# Reshaping a minibinder against a GntR-type protein

One residue from the end of the target chain sat an exposed phenylalanine, with three of the starting binder's leucines gathered around it. The target was an HTH GntR-type domain-containing protein from Micromonosporaceae, and the binder was a 70-residue miniprotein.

Target sequence: MIDFRAERAVYQQLADLLREQIVSGDVEPGGLLPSSTRLEQEHGVSRETVRRALAVLRSEGLVVTEPSYGTRVRVAEERARVAVPRGASVISRPATVEEREQLDVALGGHVLVVMVGGRVRGRYAADRTELTFS

Starting binder: DPGVEYRLLLYQLPGVYDAIIEDEEGRQVAAVLLHDGKIKVFIRRKPANPELVAELIELAKRVLRAMAAN

That phenylalanine, Phe133, lay in a target strand that paired with the binder's first strand, while the binder's helix rested alongside. A script chose substitutions, and each candidate was compared with the template, the best design so far. Every structure and verdict here is a computed prediction, not a laboratory measurement.

## 1. L52F/L56I

Predicted binding was essentially unchanged by L52F/L56I. Both helix positions kept touching the target's Phe133, and the new phenylalanine also reached its Arg86. This patch apparently tolerated other hydrophobic shapes. The template stayed.

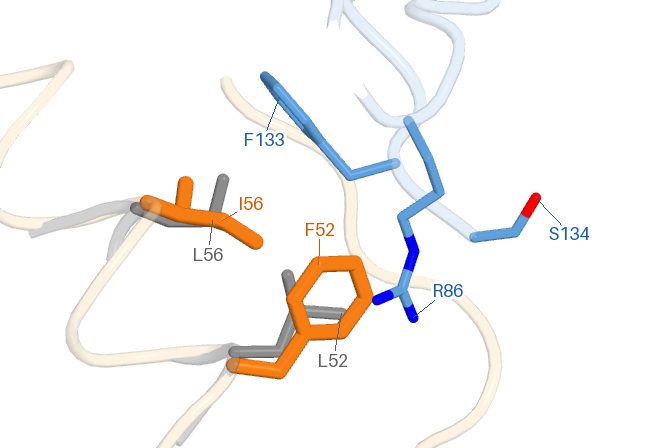
L52F/L56I near target Arg86, Phe133 and Ser134, with old side chains gray, new ones orange and target residues blue. The close-ups each come from a single predicted structure, whose polar contacts are dashed; some don't hold up in repeat predictions, and the text doesn't count them.

## 2. L59Y

L59Y made a far poorer predicted binder. In the helix, Leu59 had nestled against the target's Val90 and Phe133; with tyrosine, no reliable binding arrangement emerged. A large ring with a polar tip probably did not fit this greasy space.

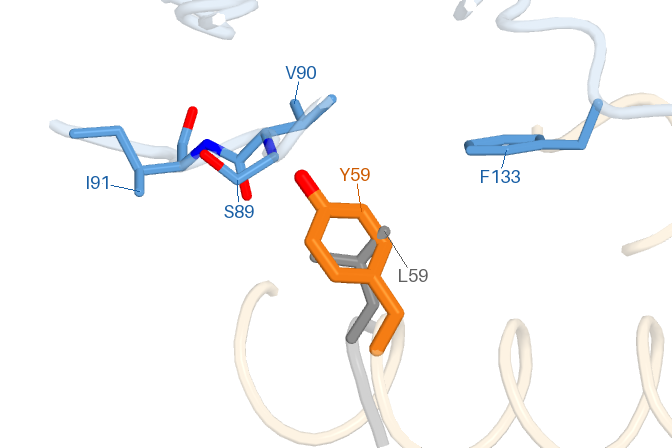
L59Y beside target Ser89, Val90, Ile91 and Phe133.

## 3. R44P

R44P scored about level with the template and was not kept. The loop lost its salt bridge to the target's Asp26, while binder Gln28 gained backbone hydrogen bonds to target Ser59 and Gly61. The bridge seemed dispensable.

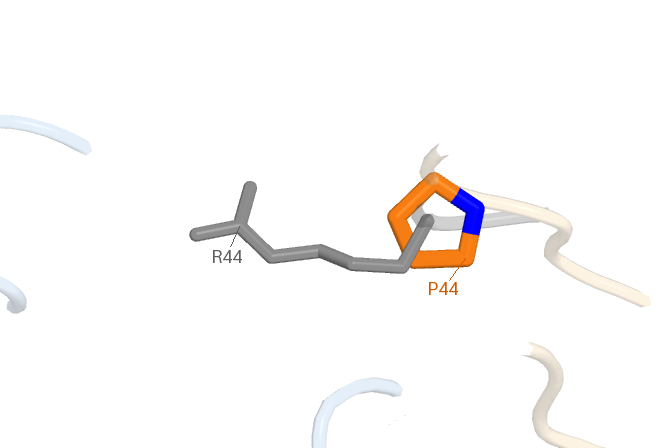
R44P, with no target residue close enough to draw.

## 4. V4Q/L10I

With V4Q/L10I, predicted binding held steady. Position 4 only grazed the target either way. Ile10 kept the backbone hydrogen bond to target Arg79 but lost contact with target Leu112, which binder Val63 picked up, perhaps in compensation.

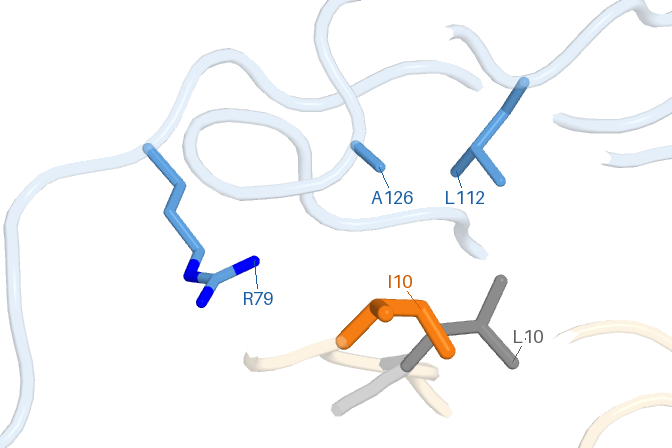
L10I near target Arg79, Leu112 and Ala126.

## 5. G3D

G3D made no appreciable difference to the score. Neither residue at this N-terminal position had a lasting contact with the target, so the added charge had no evident partner.

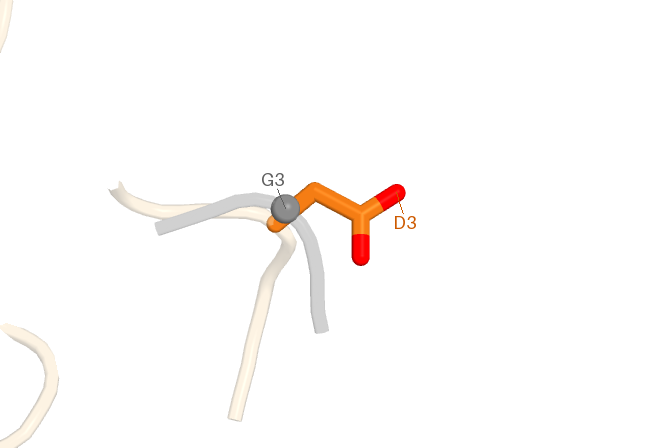
G3D, with no target residue within drawing range.

## 6. D36E

D36E was a comparable predicted binder. Lengthening this acidic loop side chain by one carbon left it, as before, without a stable target contact. The starting design remained the template.

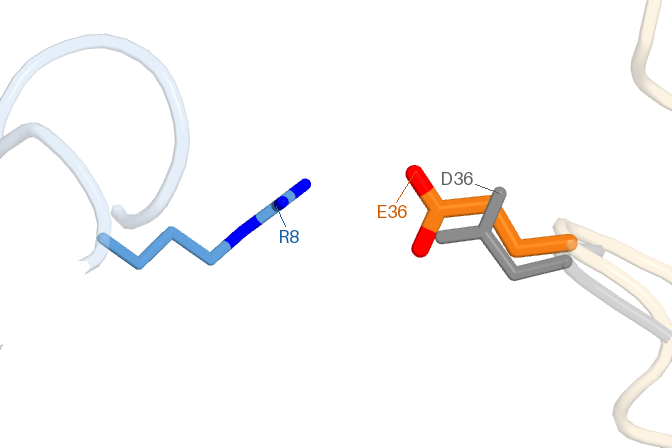
D36E near target Arg8.

## 7. Q12D/F42E

Q12D/F42E was inferior by the score. Position 12 moved its hydrogen bond from the backbone of target Gly108 to that of His110. Phe42 had leaned on target Glu20, whereas Glu42 held on to nothing. Repulsion between the two acids was plausible, though neither substitution was tested alone.

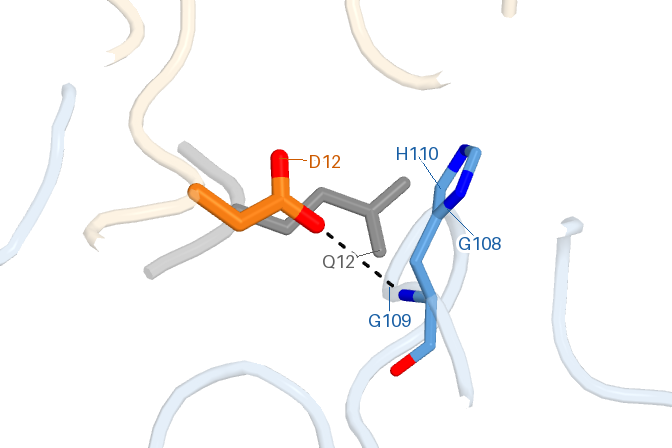
Q12D beside target Gly108, Gly109 and His110.

## 8. E5A

E5A left predicted binding about the same. Glu5 had rested on the target's Thr132 and Ser134, and alanine merely brushed them, suggesting that this edge contact contributed little.

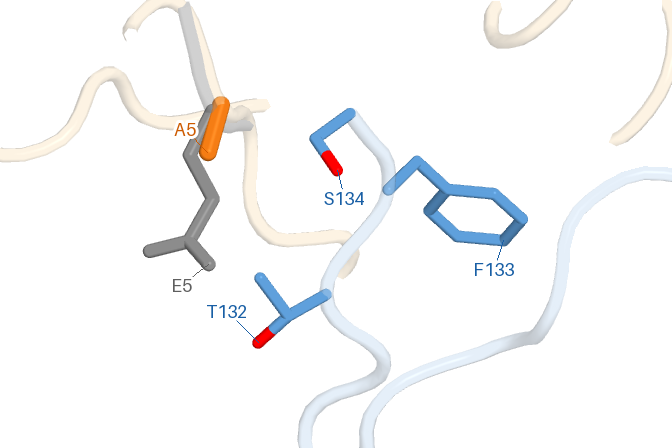
E5A near target Thr132, Phe133 and Ser134.

## 9. V63I

V63I improved predicted binding and became the template. Valine had touched the target's Ser92; isoleucine, one carbon larger, also reached its Leu112, replacing binder Leu10 there. The extra carbon probably filled space beneath the helix. Binder Asn70 also gained a hydrogen bond to the backbone of target Gly108.

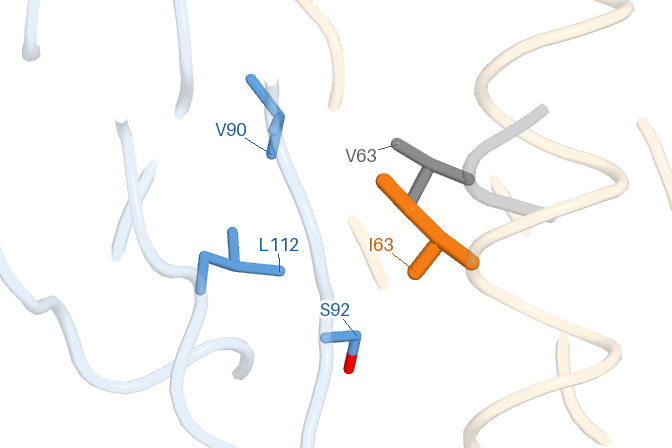
V63I against target Val90, Ser92 and Leu112.

## 10. F42M/A66P

Predicted binding fell sharply with F42M/A66P, and the binder shifted. Met42 met target Ser59, where Phe42 had no persistent contact in this template. Pro66 lost most of alanine's contact with target Ser92, and binder Ile63 left that serine too. Proline may have distorted the helix, but its effect was not isolated.

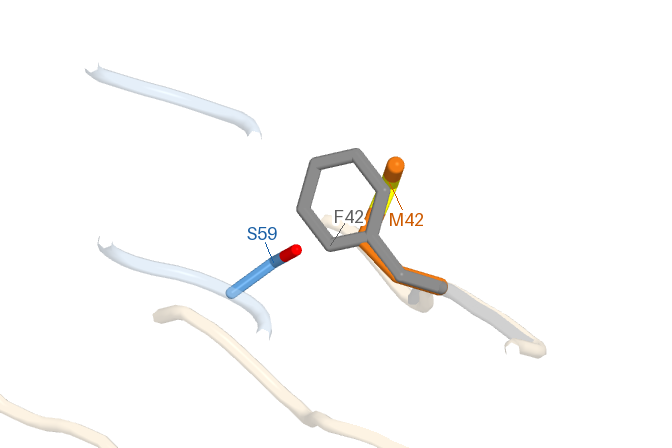
F42M near target Ser59.

## 11. K46P/I63V

K46P/I63V gave a poorer predicted binder. Loop position 46 stayed clear of the target, while restoring valine removed position 63's contact with target Leu112. This agreed with candidate 9, although the proline may have added its own cost.

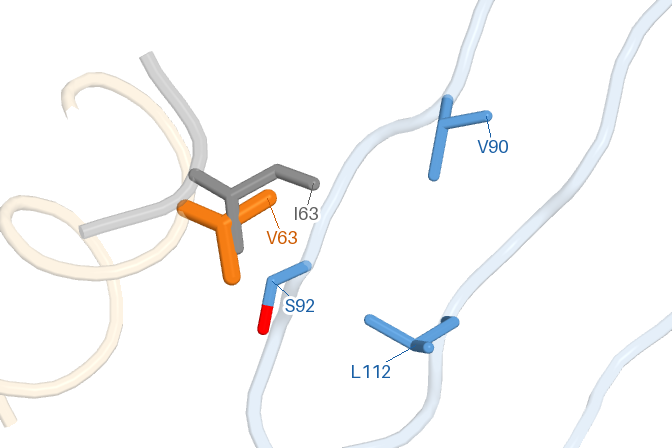
I63V beside target Val90, Ser92 and Leu112.

## 12. R7H/R44K

R7H/R44K was superior by the score and took over as the template. In the first strand, Arg7 had formed a salt bridge with target Glu130 but sat near the positive target Arg81. Histidine, mostly neutral, lay against Arg81 and hydrogen-bonded to Glu130 and Thr132, plausibly easing repulsion.

Lys44 bonded to the backbone of target Gly25, where Arg44 had been unengaged in the previous template. Binder His35 and Asp36 also found target Arg19 and Arg8, respectively. The credit belonged to the pair of substitutions.

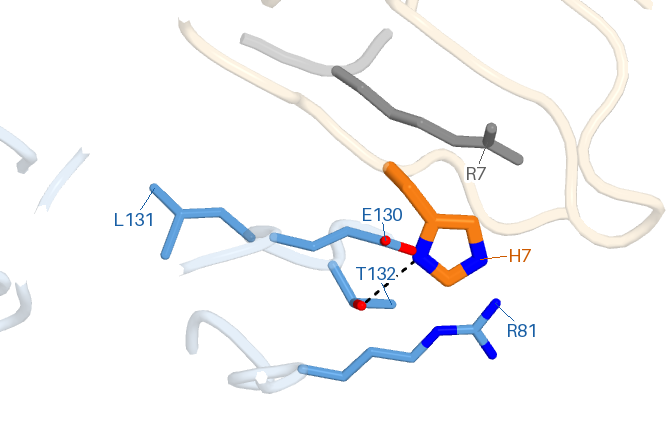
R7H among target Arg81, Glu130, Leu131 and Thr132.

## 13. H35E

H35E reduced predicted binding. In the third strand, His35 had touched and hydrogen-bonded to target Arg19. Glutamate instead formed salt bridges with target Arg51 and Arg58, and the binder moved, losing contacts with target Arg19, Leu62 and Arg81. The new charge pairs apparently did not repay that displacement.

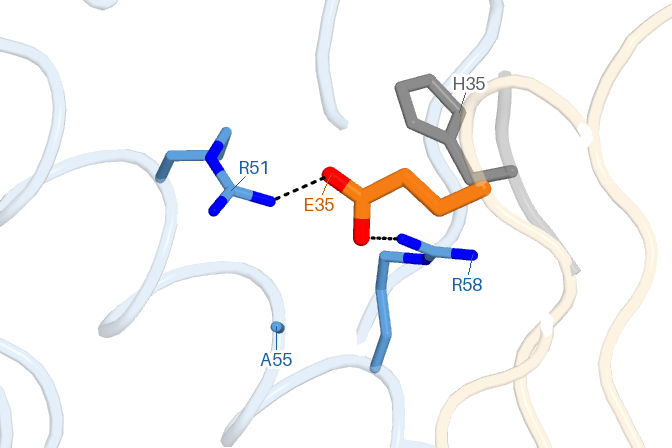
H35E near target Arg51, Ala55 and Arg58.

## 14. N70Q

The score hardly moved with N70Q, and the template stood. The longer terminal amide kept the hydrogen bond to the backbone of target Gly108 and dropped the one to His110, which seemed expendable.

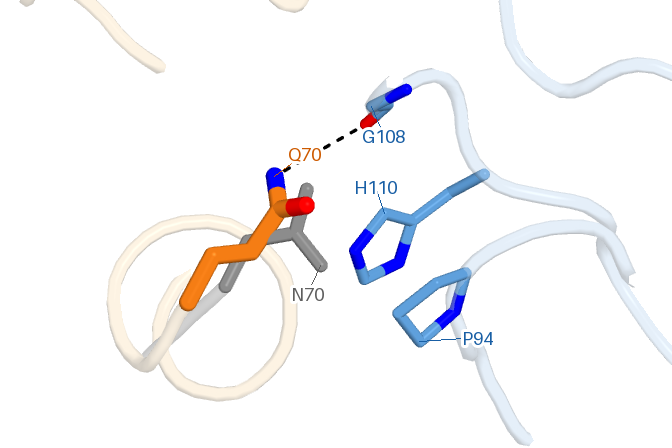
N70Q near target Pro94, Gly108 and His110.

## 15. V16Y/N70V

V16Y/N70V was a poorer predicted binder. In the second strand, Val16 had sat against target Arg19 and Glu60; tyrosine reached Arg58 instead, and binder contacts with target Val23 and Ser24 disappeared. Val70 traded both hydrogen bonds for packing against target Pro94 and His110. Either added bulk or lost polarity could have been responsible.

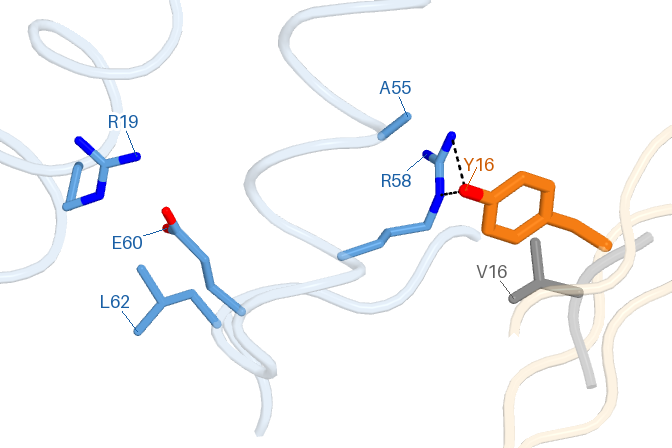
V16Y among target Arg19, Ala55, Arg58, Glu60 and Leu62.

## 16. P14K

Predicted binding improved with P14K, which was carried forward. Pro14, in a loop, had only skimmed target Ser59 and Glu60. Lys14 made a backbone-to-backbone hydrogen bond with Glu60. Proline lacks an amide hydrogen and restricts the chain, so the gain may have come from the backbone more than the charge.

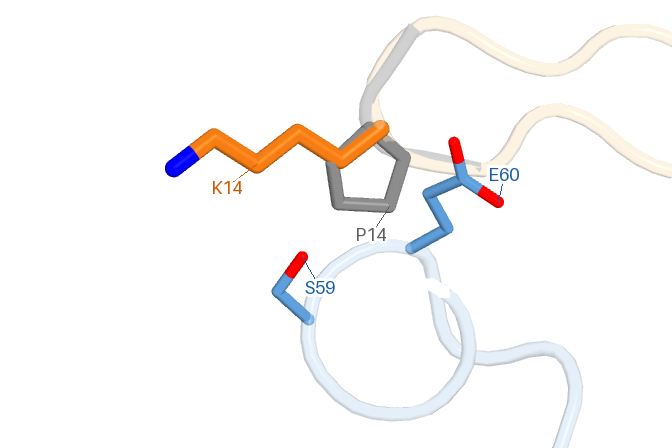
P14K beside target Ser59 and Glu60.

## 17. F42T/M67S

F42T/M67S was far inferior by the score. In this template, Phe42 covered target Glu20, Val23 and Ser24, and Met67 lay against target His110. Threonine lost those contacts and serine scarcely reached the histidine. Shrinking both likely stripped packing from two separate patches, in unknown shares.

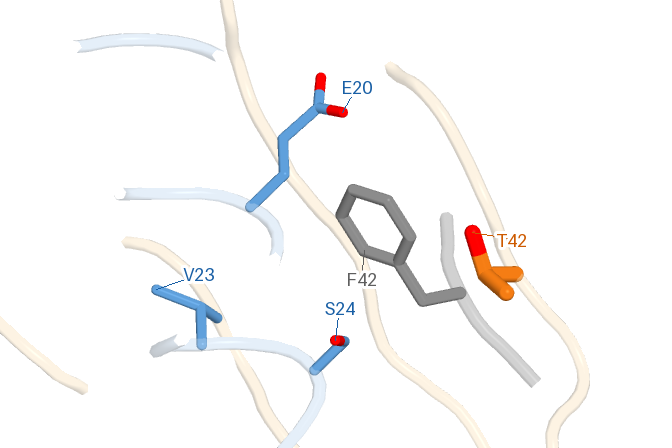
F42T near target Glu20, Val23 and Ser24.

## What the predictions favored

Candidate 16 was the best design, carrying R7H/P14K/R44K/V63I. It was a far better predicted binder than the start, with a confidently modelled interface.

Final binder: DPGVEYHLLLYQLKGVYDAIIEDEEGRQVAAVLLHDGKIKVFIKRKPANPELVAELIELAKRILRAMAAN

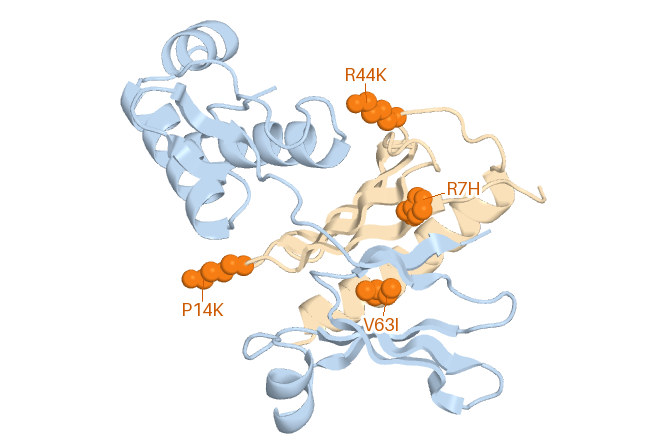
The final complex, with the target pale blue, the binder pale orange and side chains that differ from the start as orange spheres.

The predictions favored an interface built on backbone hydrogen bonds, from binder positions 6, 8 and 10 to target Phe133, Leu131 and Arg79, and from position 14 to target Glu60. Beside these, hydrophobic side chains at binder positions 8, 52, 56 and 59 surrounded target Phe133, with leucine preferred over tyrosine at 59. Isoleucine at 63 reached target Leu112.

Among polar contacts, they favored His7 together with Lys44, His35 facing target Arg19, and an amide at 70. On evidence from paired substitutions only, they also favored keeping a compact Val16 and the larger Phe42 and Met67.

The choices to avoid were tyrosine at 59, proline at 14, a glutamate at 35 that drew the binder out of position and, less certainly, proline in the helix at 66.